# Side-chain replacements in a minibinder for an ArsR family regulator

The target, an Actinomycetes ArsR family transcriptional regulator or one domain of it: MANNERDRSRHVSGVVFGNRHRLELLVALAKAGDDGVCLSQLSDARGVPASVYYAPIRGLISVGLVDKLGRTRGDRRCWYRRHEGQDRFWSCVQALAGELSEVETS

The starting binder, 83 residues long: SIRLLELKPDKKLRVWSDNLGTTYIIVNDKNGKDLVAVFLDKDGKVIDVEYADKPGSIYSVKMKGNILTIYDNDKIIAKVEVQ

Predicted structure:
Amino acid sequence: MANNERDRSRHVSGVVFGNRHRLELLVALAKAGDDGVCLSQLSDARGVPASVYYAPIRGLISVGLVDKLGRTRGDRRCWYRRHEGQDRFWSCVQALAGELSEVETS
Amino acid sequence: SIRLLELKPDKKLRVWSDNLGTTYIIVNDKNGKDLVAVFLDKDGKVIDVEYADKPGSIYSVKMKGNILTIYDNDKIIAKVEVQ
């Protein structure tokens, strides 16, 4: 059931956003809030190589929706966080994800 | 373009570019886990790196001229020429 649900969600993401992993990345960033997301931890949790997220995350940074936190916290891994000035966008992301989940479950 | 110069036998190398002109150089272990990702701009300059969190490993990257060398602690795990 979890694999089938992930396949459906990634299909929806590919159709709606042009990238099979953009939706799950957007949801993770929205839910993490100020804590941010580590791509290696996300990839382990989602069962995919971290590299599936590299282009989507750099795209989000390029349009000002995501900030890269860097390694200033003593962590050699890079952390990414939804941009503080885009709270309305990130609220819409959570609402949209909810609607798309209802489409997936019929 | 990227030319492979050296790669540890237990590692794999993946290279691709996106439509924004970023080139990704990825070193994987045998199980498909991404260990190091190096991000190059259109001019072949390193603009970012990503490292796995793996016990016993401290990854690093050095660029000397157009030669990119990727390390696991003090051991070279990959070396490529960026052109």

The site on the target includes a helical face bearing Ala50, Ser51, Tyr54 and Arg58, with Asp44 nearby. It extends to Lys68 and Tyr80 on strands and to the loop residues Arg71, Arg76 and Arg77.

All structures and binding changes here are a model's predictions rather than observations. Each design alters, and is compared with, the working design, meaning the best binder so far.

## 1. Tyr24Leu and Asp48Ser

Binder Tyr24, on strand 3, lies against target Tyr54, Ala55 and Arg58, while binder Asp48, on strand 5, forms a salt bridge with target Lys68. What do leucine and serine do in their places?

The modelled interface deteriorates, and no reliable pose emerges. Losing either the aromatic surface or the charge pair could be responsible.

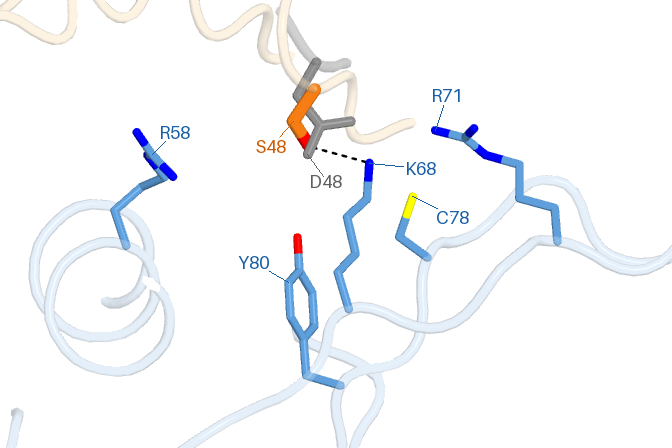
Asp48Ser near target Lys68 and Arg71, with the old side chain gray, the new one orange and target residues blue. Dashes in these pictures mark polar contacts in a single prediction; only those that persist from model to model count as bonds in the text.

## 2. Lys33Leu

The binder's loop residue Lys33 pairs with target Asp44. How does leucine compare?

Computed binding goes down, and the binder's placement becomes uncertain, probably because leucine offers the carboxylate no positive partner.

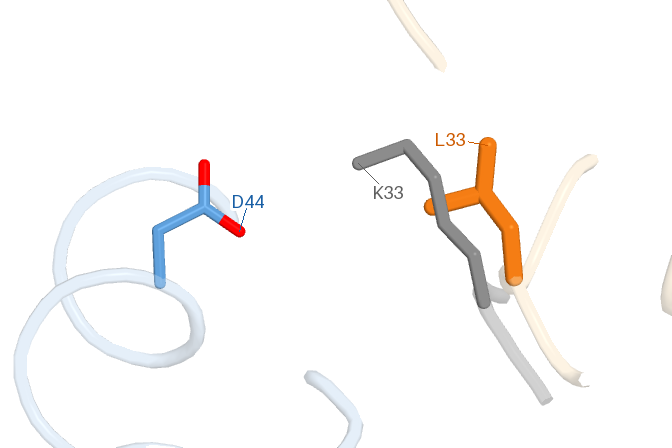
Lys33Leu beside target Asp44.

## 3. Tyr24Trp and Asp48Glu

What if the binder's ring against target Tyr54 and its acid against target Lys68 both grow?

The calculation disfavors the pair and finds no dependable pose. Both replacements keep their chemical class, so size may matter at one or both positions.

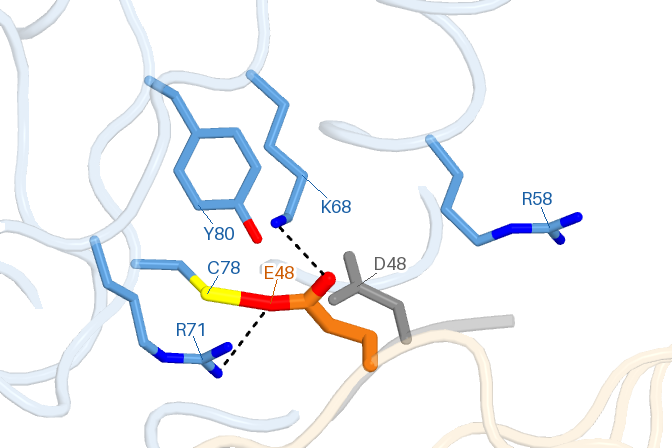
Asp48Glu near target Lys68 and Arg71.

## 4. Asp34Val and Ala52Arg

In the binder's loops, Asp34 hydrogen-bonds to target Ala50 and Ser51, while Ala52 has no lasting contact. What follows from valine and arginine?

The modelled interface improves, and this becomes the working design. Val34 rests on target Ala50 and Ser51, and Arg52 forms a salt bridge with target Asp44, although binder Arg14 loses its hydrogen bond to target Ser51. The gain may come from the added charge pair, from no longer burying an acid, or both.

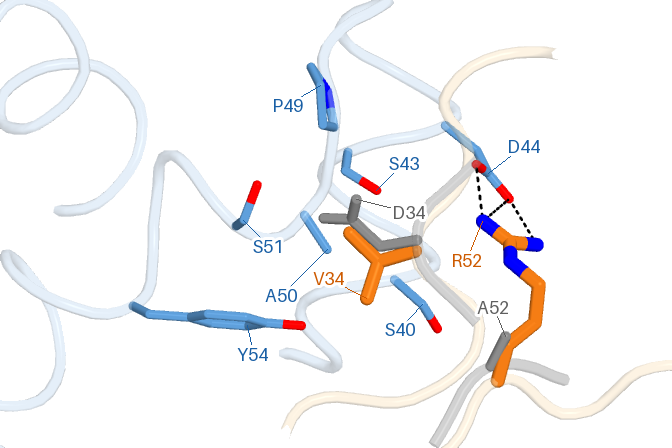
Asp34Val and Ala52Arg with target Asp44, Ala50 and Ser51.

## 5. Asp43Gln

Binder Asp43 sits in a loop without a steady target partner. Does glutamine change anything?

The replacement is predicted to be neutral and is not kept. Glutamine finds no partner either, which likely explains the result.

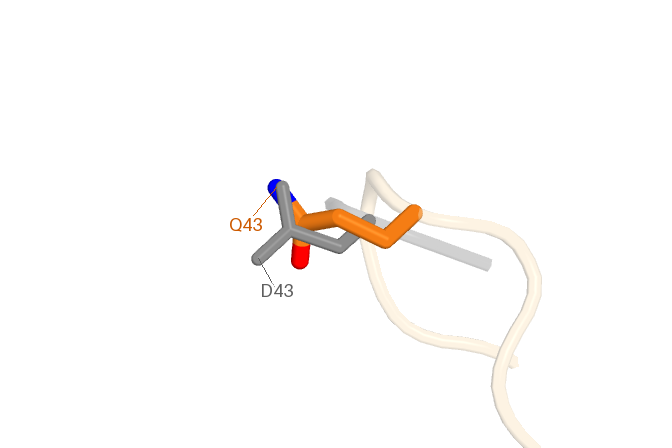
Asp43Gln, with no target residue close enough to draw.

## 6. Thr22Tyr and Asp53Trp

Binder Thr22, on strand 3, hydrogen-bonds to target Arg58, and the binder's loop residue Asp53 touches target Arg77. How do two aromatics fare?

Together they are predicted to be deleterious. Trp53 still touches target Arg77, but Tyr22 disengages and target Arg58 pairs with binder Asp48. The lost hydrogen bond is a plausible cause, though tryptophan may contribute.

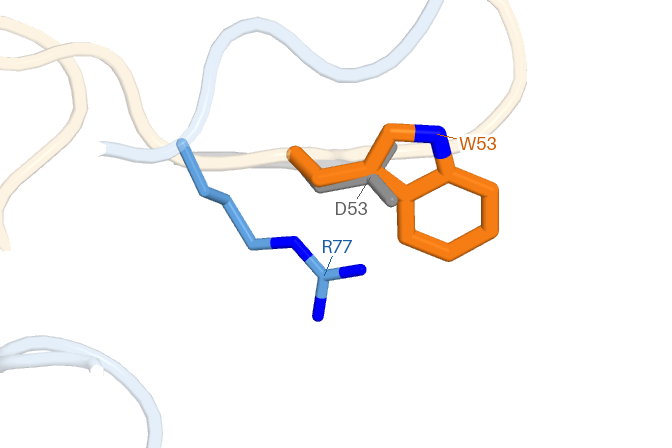
Asp53Trp beside target Arg77.

## 7. Tyr24Trp

Binder Tyr24 now contacts target Tyr54 and Arg58. What does tryptophan do alone?

Computed binding goes down sharply, leaving no trustworthy pose. The larger ring probably fits poorly here, which could also account for design 3.

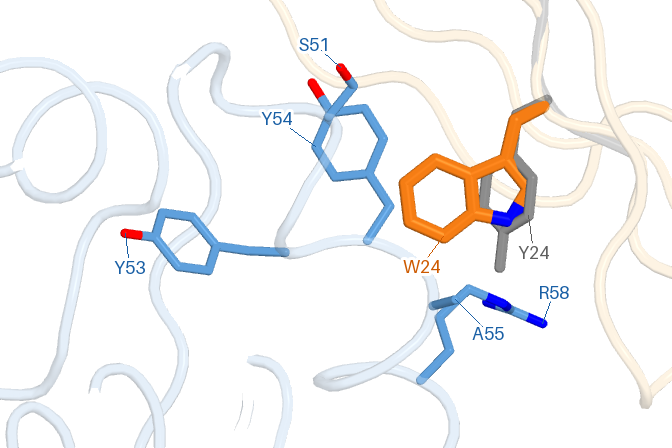
Tyr24Trp overlaid on the earlier pose, near target Tyr54, Ala55 and Arg58.

## 8. Thr22Gly

What happens when binder Thr22, hydrogen-bonded to target Arg58, loses its side chain?

The design is disfavored by the calculation. Gly22 makes no steady contact, and target Arg58 turns to binder Asp18 and Tyr24. As in design 6, substitute partners seem not to compensate, and glycine may also loosen the strand.

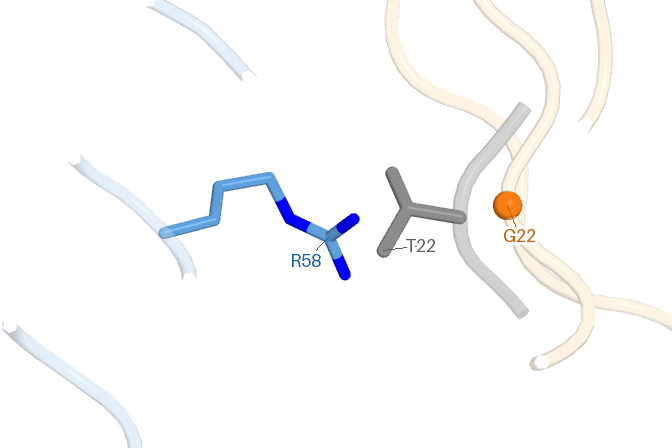
Thr22Gly beside target Arg58.

## 9. Tyr59Glu

Binder Tyr59, on strand 6, hydrogen-bonds through its backbone to target Arg76. How does glutamate serve?

It is predicted to be strongly deleterious, with no well-defined complex. A backbone contact does not explain this, but the ring may support the binder's own fold.

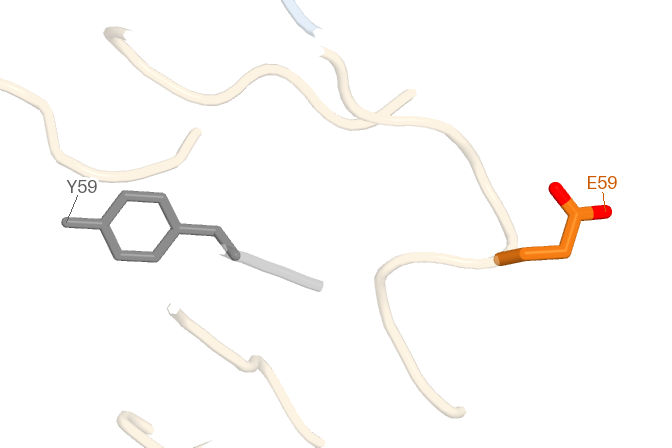
Tyr59Glu overlaid on the earlier pose, with no target residue close enough to draw.

## 10. Tyr51Asn

Binder Tyr51, on strand 5, leans on target Arg76. What does a small amide do there?

Computed binding goes up, and the replacement joins the working design. Asn51 still touches target Arg76 and adds a hydrogen bond to its backbone. That bond apparently outweighs the packing lost between binder Glu50 and target Tyr80.

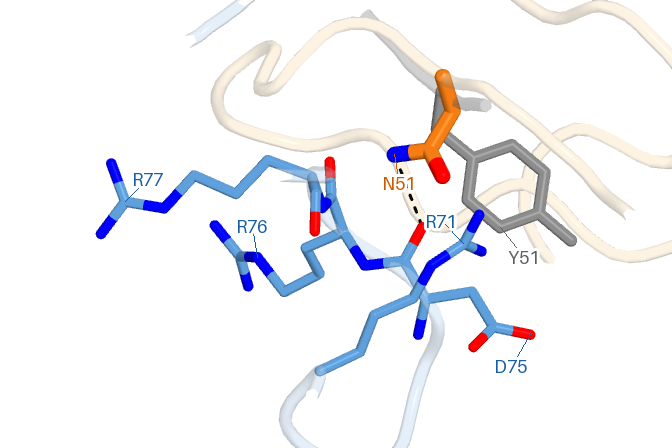
Tyr51Asn with target Arg71, Arg76 and Arg77.

## 11. Ile26Leu and Asp48Tyr

Binder Ile26, on strand 3, touches target Tyr54, and binder Asp48 now pairs with target Lys68 and Arg71. What comes of leucine and tyrosine?

The modelled interface deteriorates severely, and the pose is unresolved. Removing an acid between two positive groups is probably costly, but leucine's different branching could also matter.

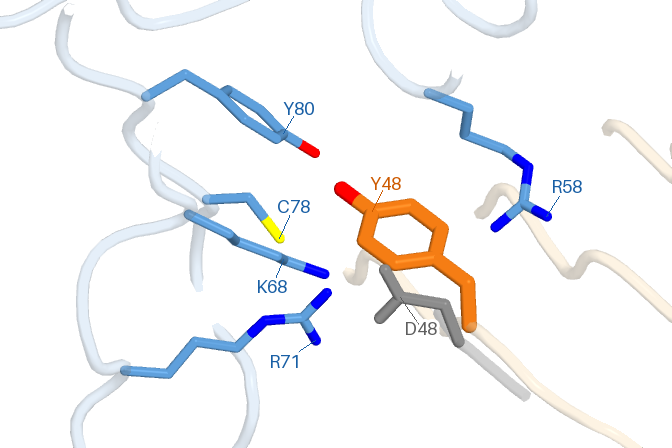
Asp48Tyr overlaid on the earlier pose, near target Lys68 and Arg71.

## 12. Ile26Met

How does flexible methionine compare with the binder's branched Ile26 against target Tyr54?

The calculation disfavors it. Met26 keeps that contact and binder Glu50 regains its packing with target Tyr80, but binder Val34 leaves target Ala50 and Ser51. Isoleucine's shape may help seat the neighboring loop.

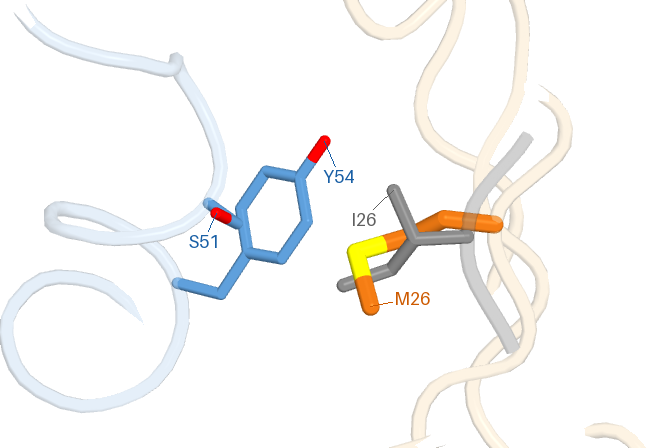
Ile26Met with target Ser51 and Tyr54.

## 13. Phe39Tyr

Binder Phe39, on strand 4, sits against target Tyr54 and Arg58. What is the effect of adding a hydroxyl?

Computed binding goes down steeply, with no credible placement. The hydroxyl may clash, or be buried without a hydrogen-bond partner.

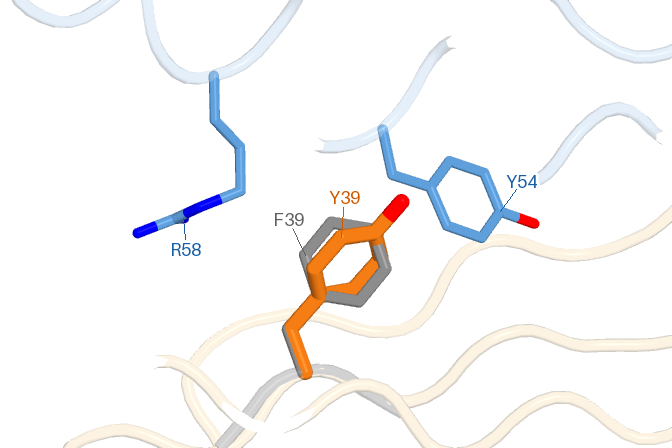
Phe39Tyr overlaid on the earlier pose, with target Tyr54 and Arg58.

## 14. Tyr24Phe and Glu50Arg

Binder Tyr24 contacts target Tyr54 and Arg58. Binder Glu50, on strand 5, touches target Tyr54 and Cys78 and hydrogen-bonds to target Tyr80. What if the first loses its hydroxyl and the second reverses its charge?

The pair is strongly disfavored by the calculation, and no firm pose results. Arginine is plausibly repelled by this basic surface, though the missing hydroxyl cannot be ruled out.

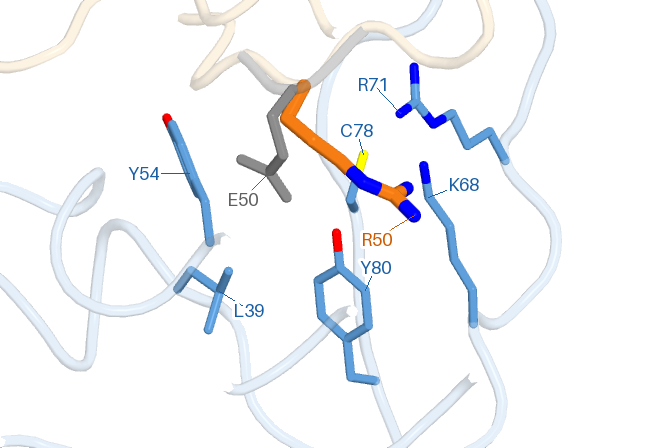
Glu50Arg overlaid on the earlier pose, near target Tyr54, Arg71 and Tyr80.

## 15. Glu50Phe and Asp53Glu

Binder Glu50 hydrogen-bonds to target Tyr80, and binder Asp53 forms a salt bridge with target Arg77. How do a ring and a longer acid perform?

They are predicted to be highly deleterious, leaving the pose in doubt. Like design 14, this suggests that Glu50 matters, but neither design isolates it.

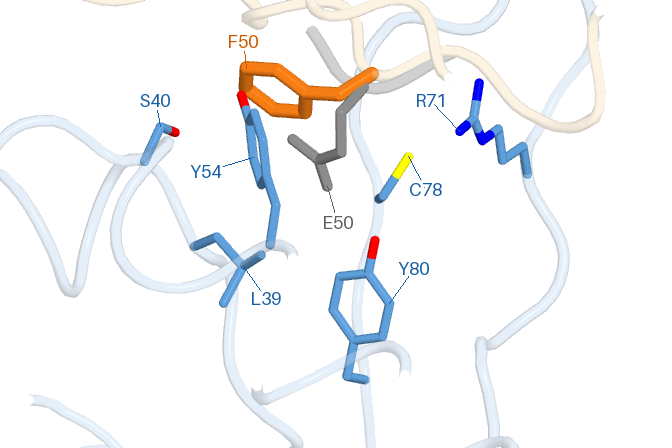
Glu50Phe overlaid on the earlier pose, near target Tyr54, Cys78 and Tyr80.

## 16. Ile47Asn

Binder Ile47, on strand 5, only grazes target Arg58. What does a polar side chain bring?

The modelled interface deteriorates greatly. Asn47 hydrogen-bonds to target Arg58, which loses its packing with binder Thr22, while binder Ile58 gains contact with target Arg76. These shifts hardly explain so large a drop; isoleucine may be stabilizing the binder's sheet.

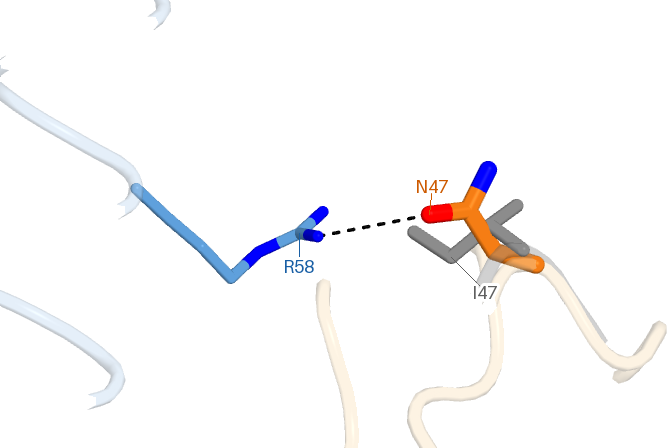
Ile47Asn beside target Arg58.

## 17. Trp16Gln and Phe39Trp

Binder Trp16, on strand 2, brushes target Ser51 and Ala55, while binder Phe39 meets target Tyr54 and Arg58. What results from glutamine and tryptophan?

The calculation favors the pair, and both are kept. Gln16 hydrogen-bonds to the backbone of target Ser51, and Trp39 retains both partners. Binder Leu20, Ile26 and Glu50 gain packing with target Arg58, Ser51 and Tyr80, respectively. Binder Tyr24 leaves target Arg58, and binder Asp53 loses its salt bridge to target Arg77.

The new hydrogen bond, the broader ring or both may help. Since tryptophan is accommodated here, the trouble in design 13 seems to be the hydroxyl more than bulk alone.

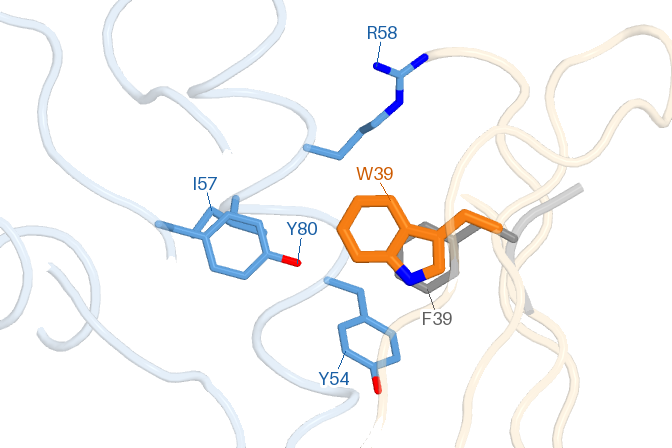
Phe39Trp with target Tyr54, Ile57, Arg58 and Tyr80.

## What the target wants from a binder

Design 17 is the best overall, with computed binding far above the start. It carries Trp16Gln, Asp34Val, Phe39Trp, Tyr51Asn and Ala52Arg.

Its sequence: SIRLLELKPDKKLRVQSDNLGTTYIIVNDKNGKVLVAVWLDKDGKVIDVENRDKPGSIYSVKMKGNILTIYDNDKIIAKVEVQ

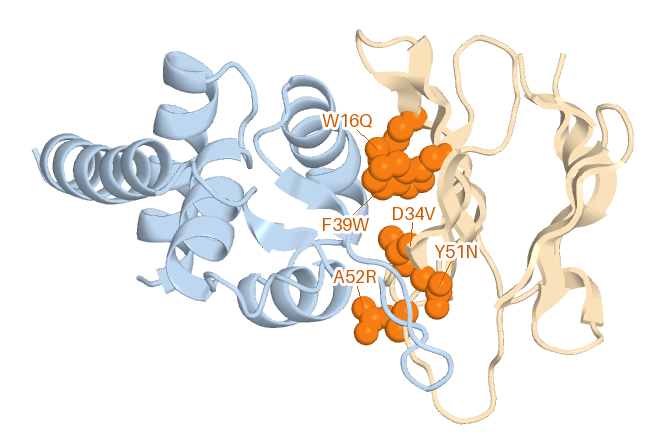
The final complex, with the target pale blue, the binder pale orange and side chains that differ from the start as orange spheres.

The predictions favor a largely nonpolar cradle for target Tyr54, built from binder Tyr24, Ile26, Ala37 and Trp39, with binder Val34 covering target Ala50 and Ser51. Around it they favor complementary charges: binder Lys33 and Arg52 for target Asp44, and binder Asp48 and Asp53 for target Lys68 and Arg76. Polar side chains supply hydrogen bonds, from binder Thr22 and Glu50 to target Arg58 and Tyr80, and from binder Gln16 and Asn51 to the target backbone. Of the retained replacements, only Tyr51Asn is tested alone.

In the binder, the predictions argue against tryptophan at 24, methionine at 26 and tyrosine at 39, and against giving up Thr22 or Lys33. Paired replacements suggest keeping Asp48 and Glu50 too. The calculation also favors leaving Ile47 and Tyr59 in place, although their side chains make little contact with the target.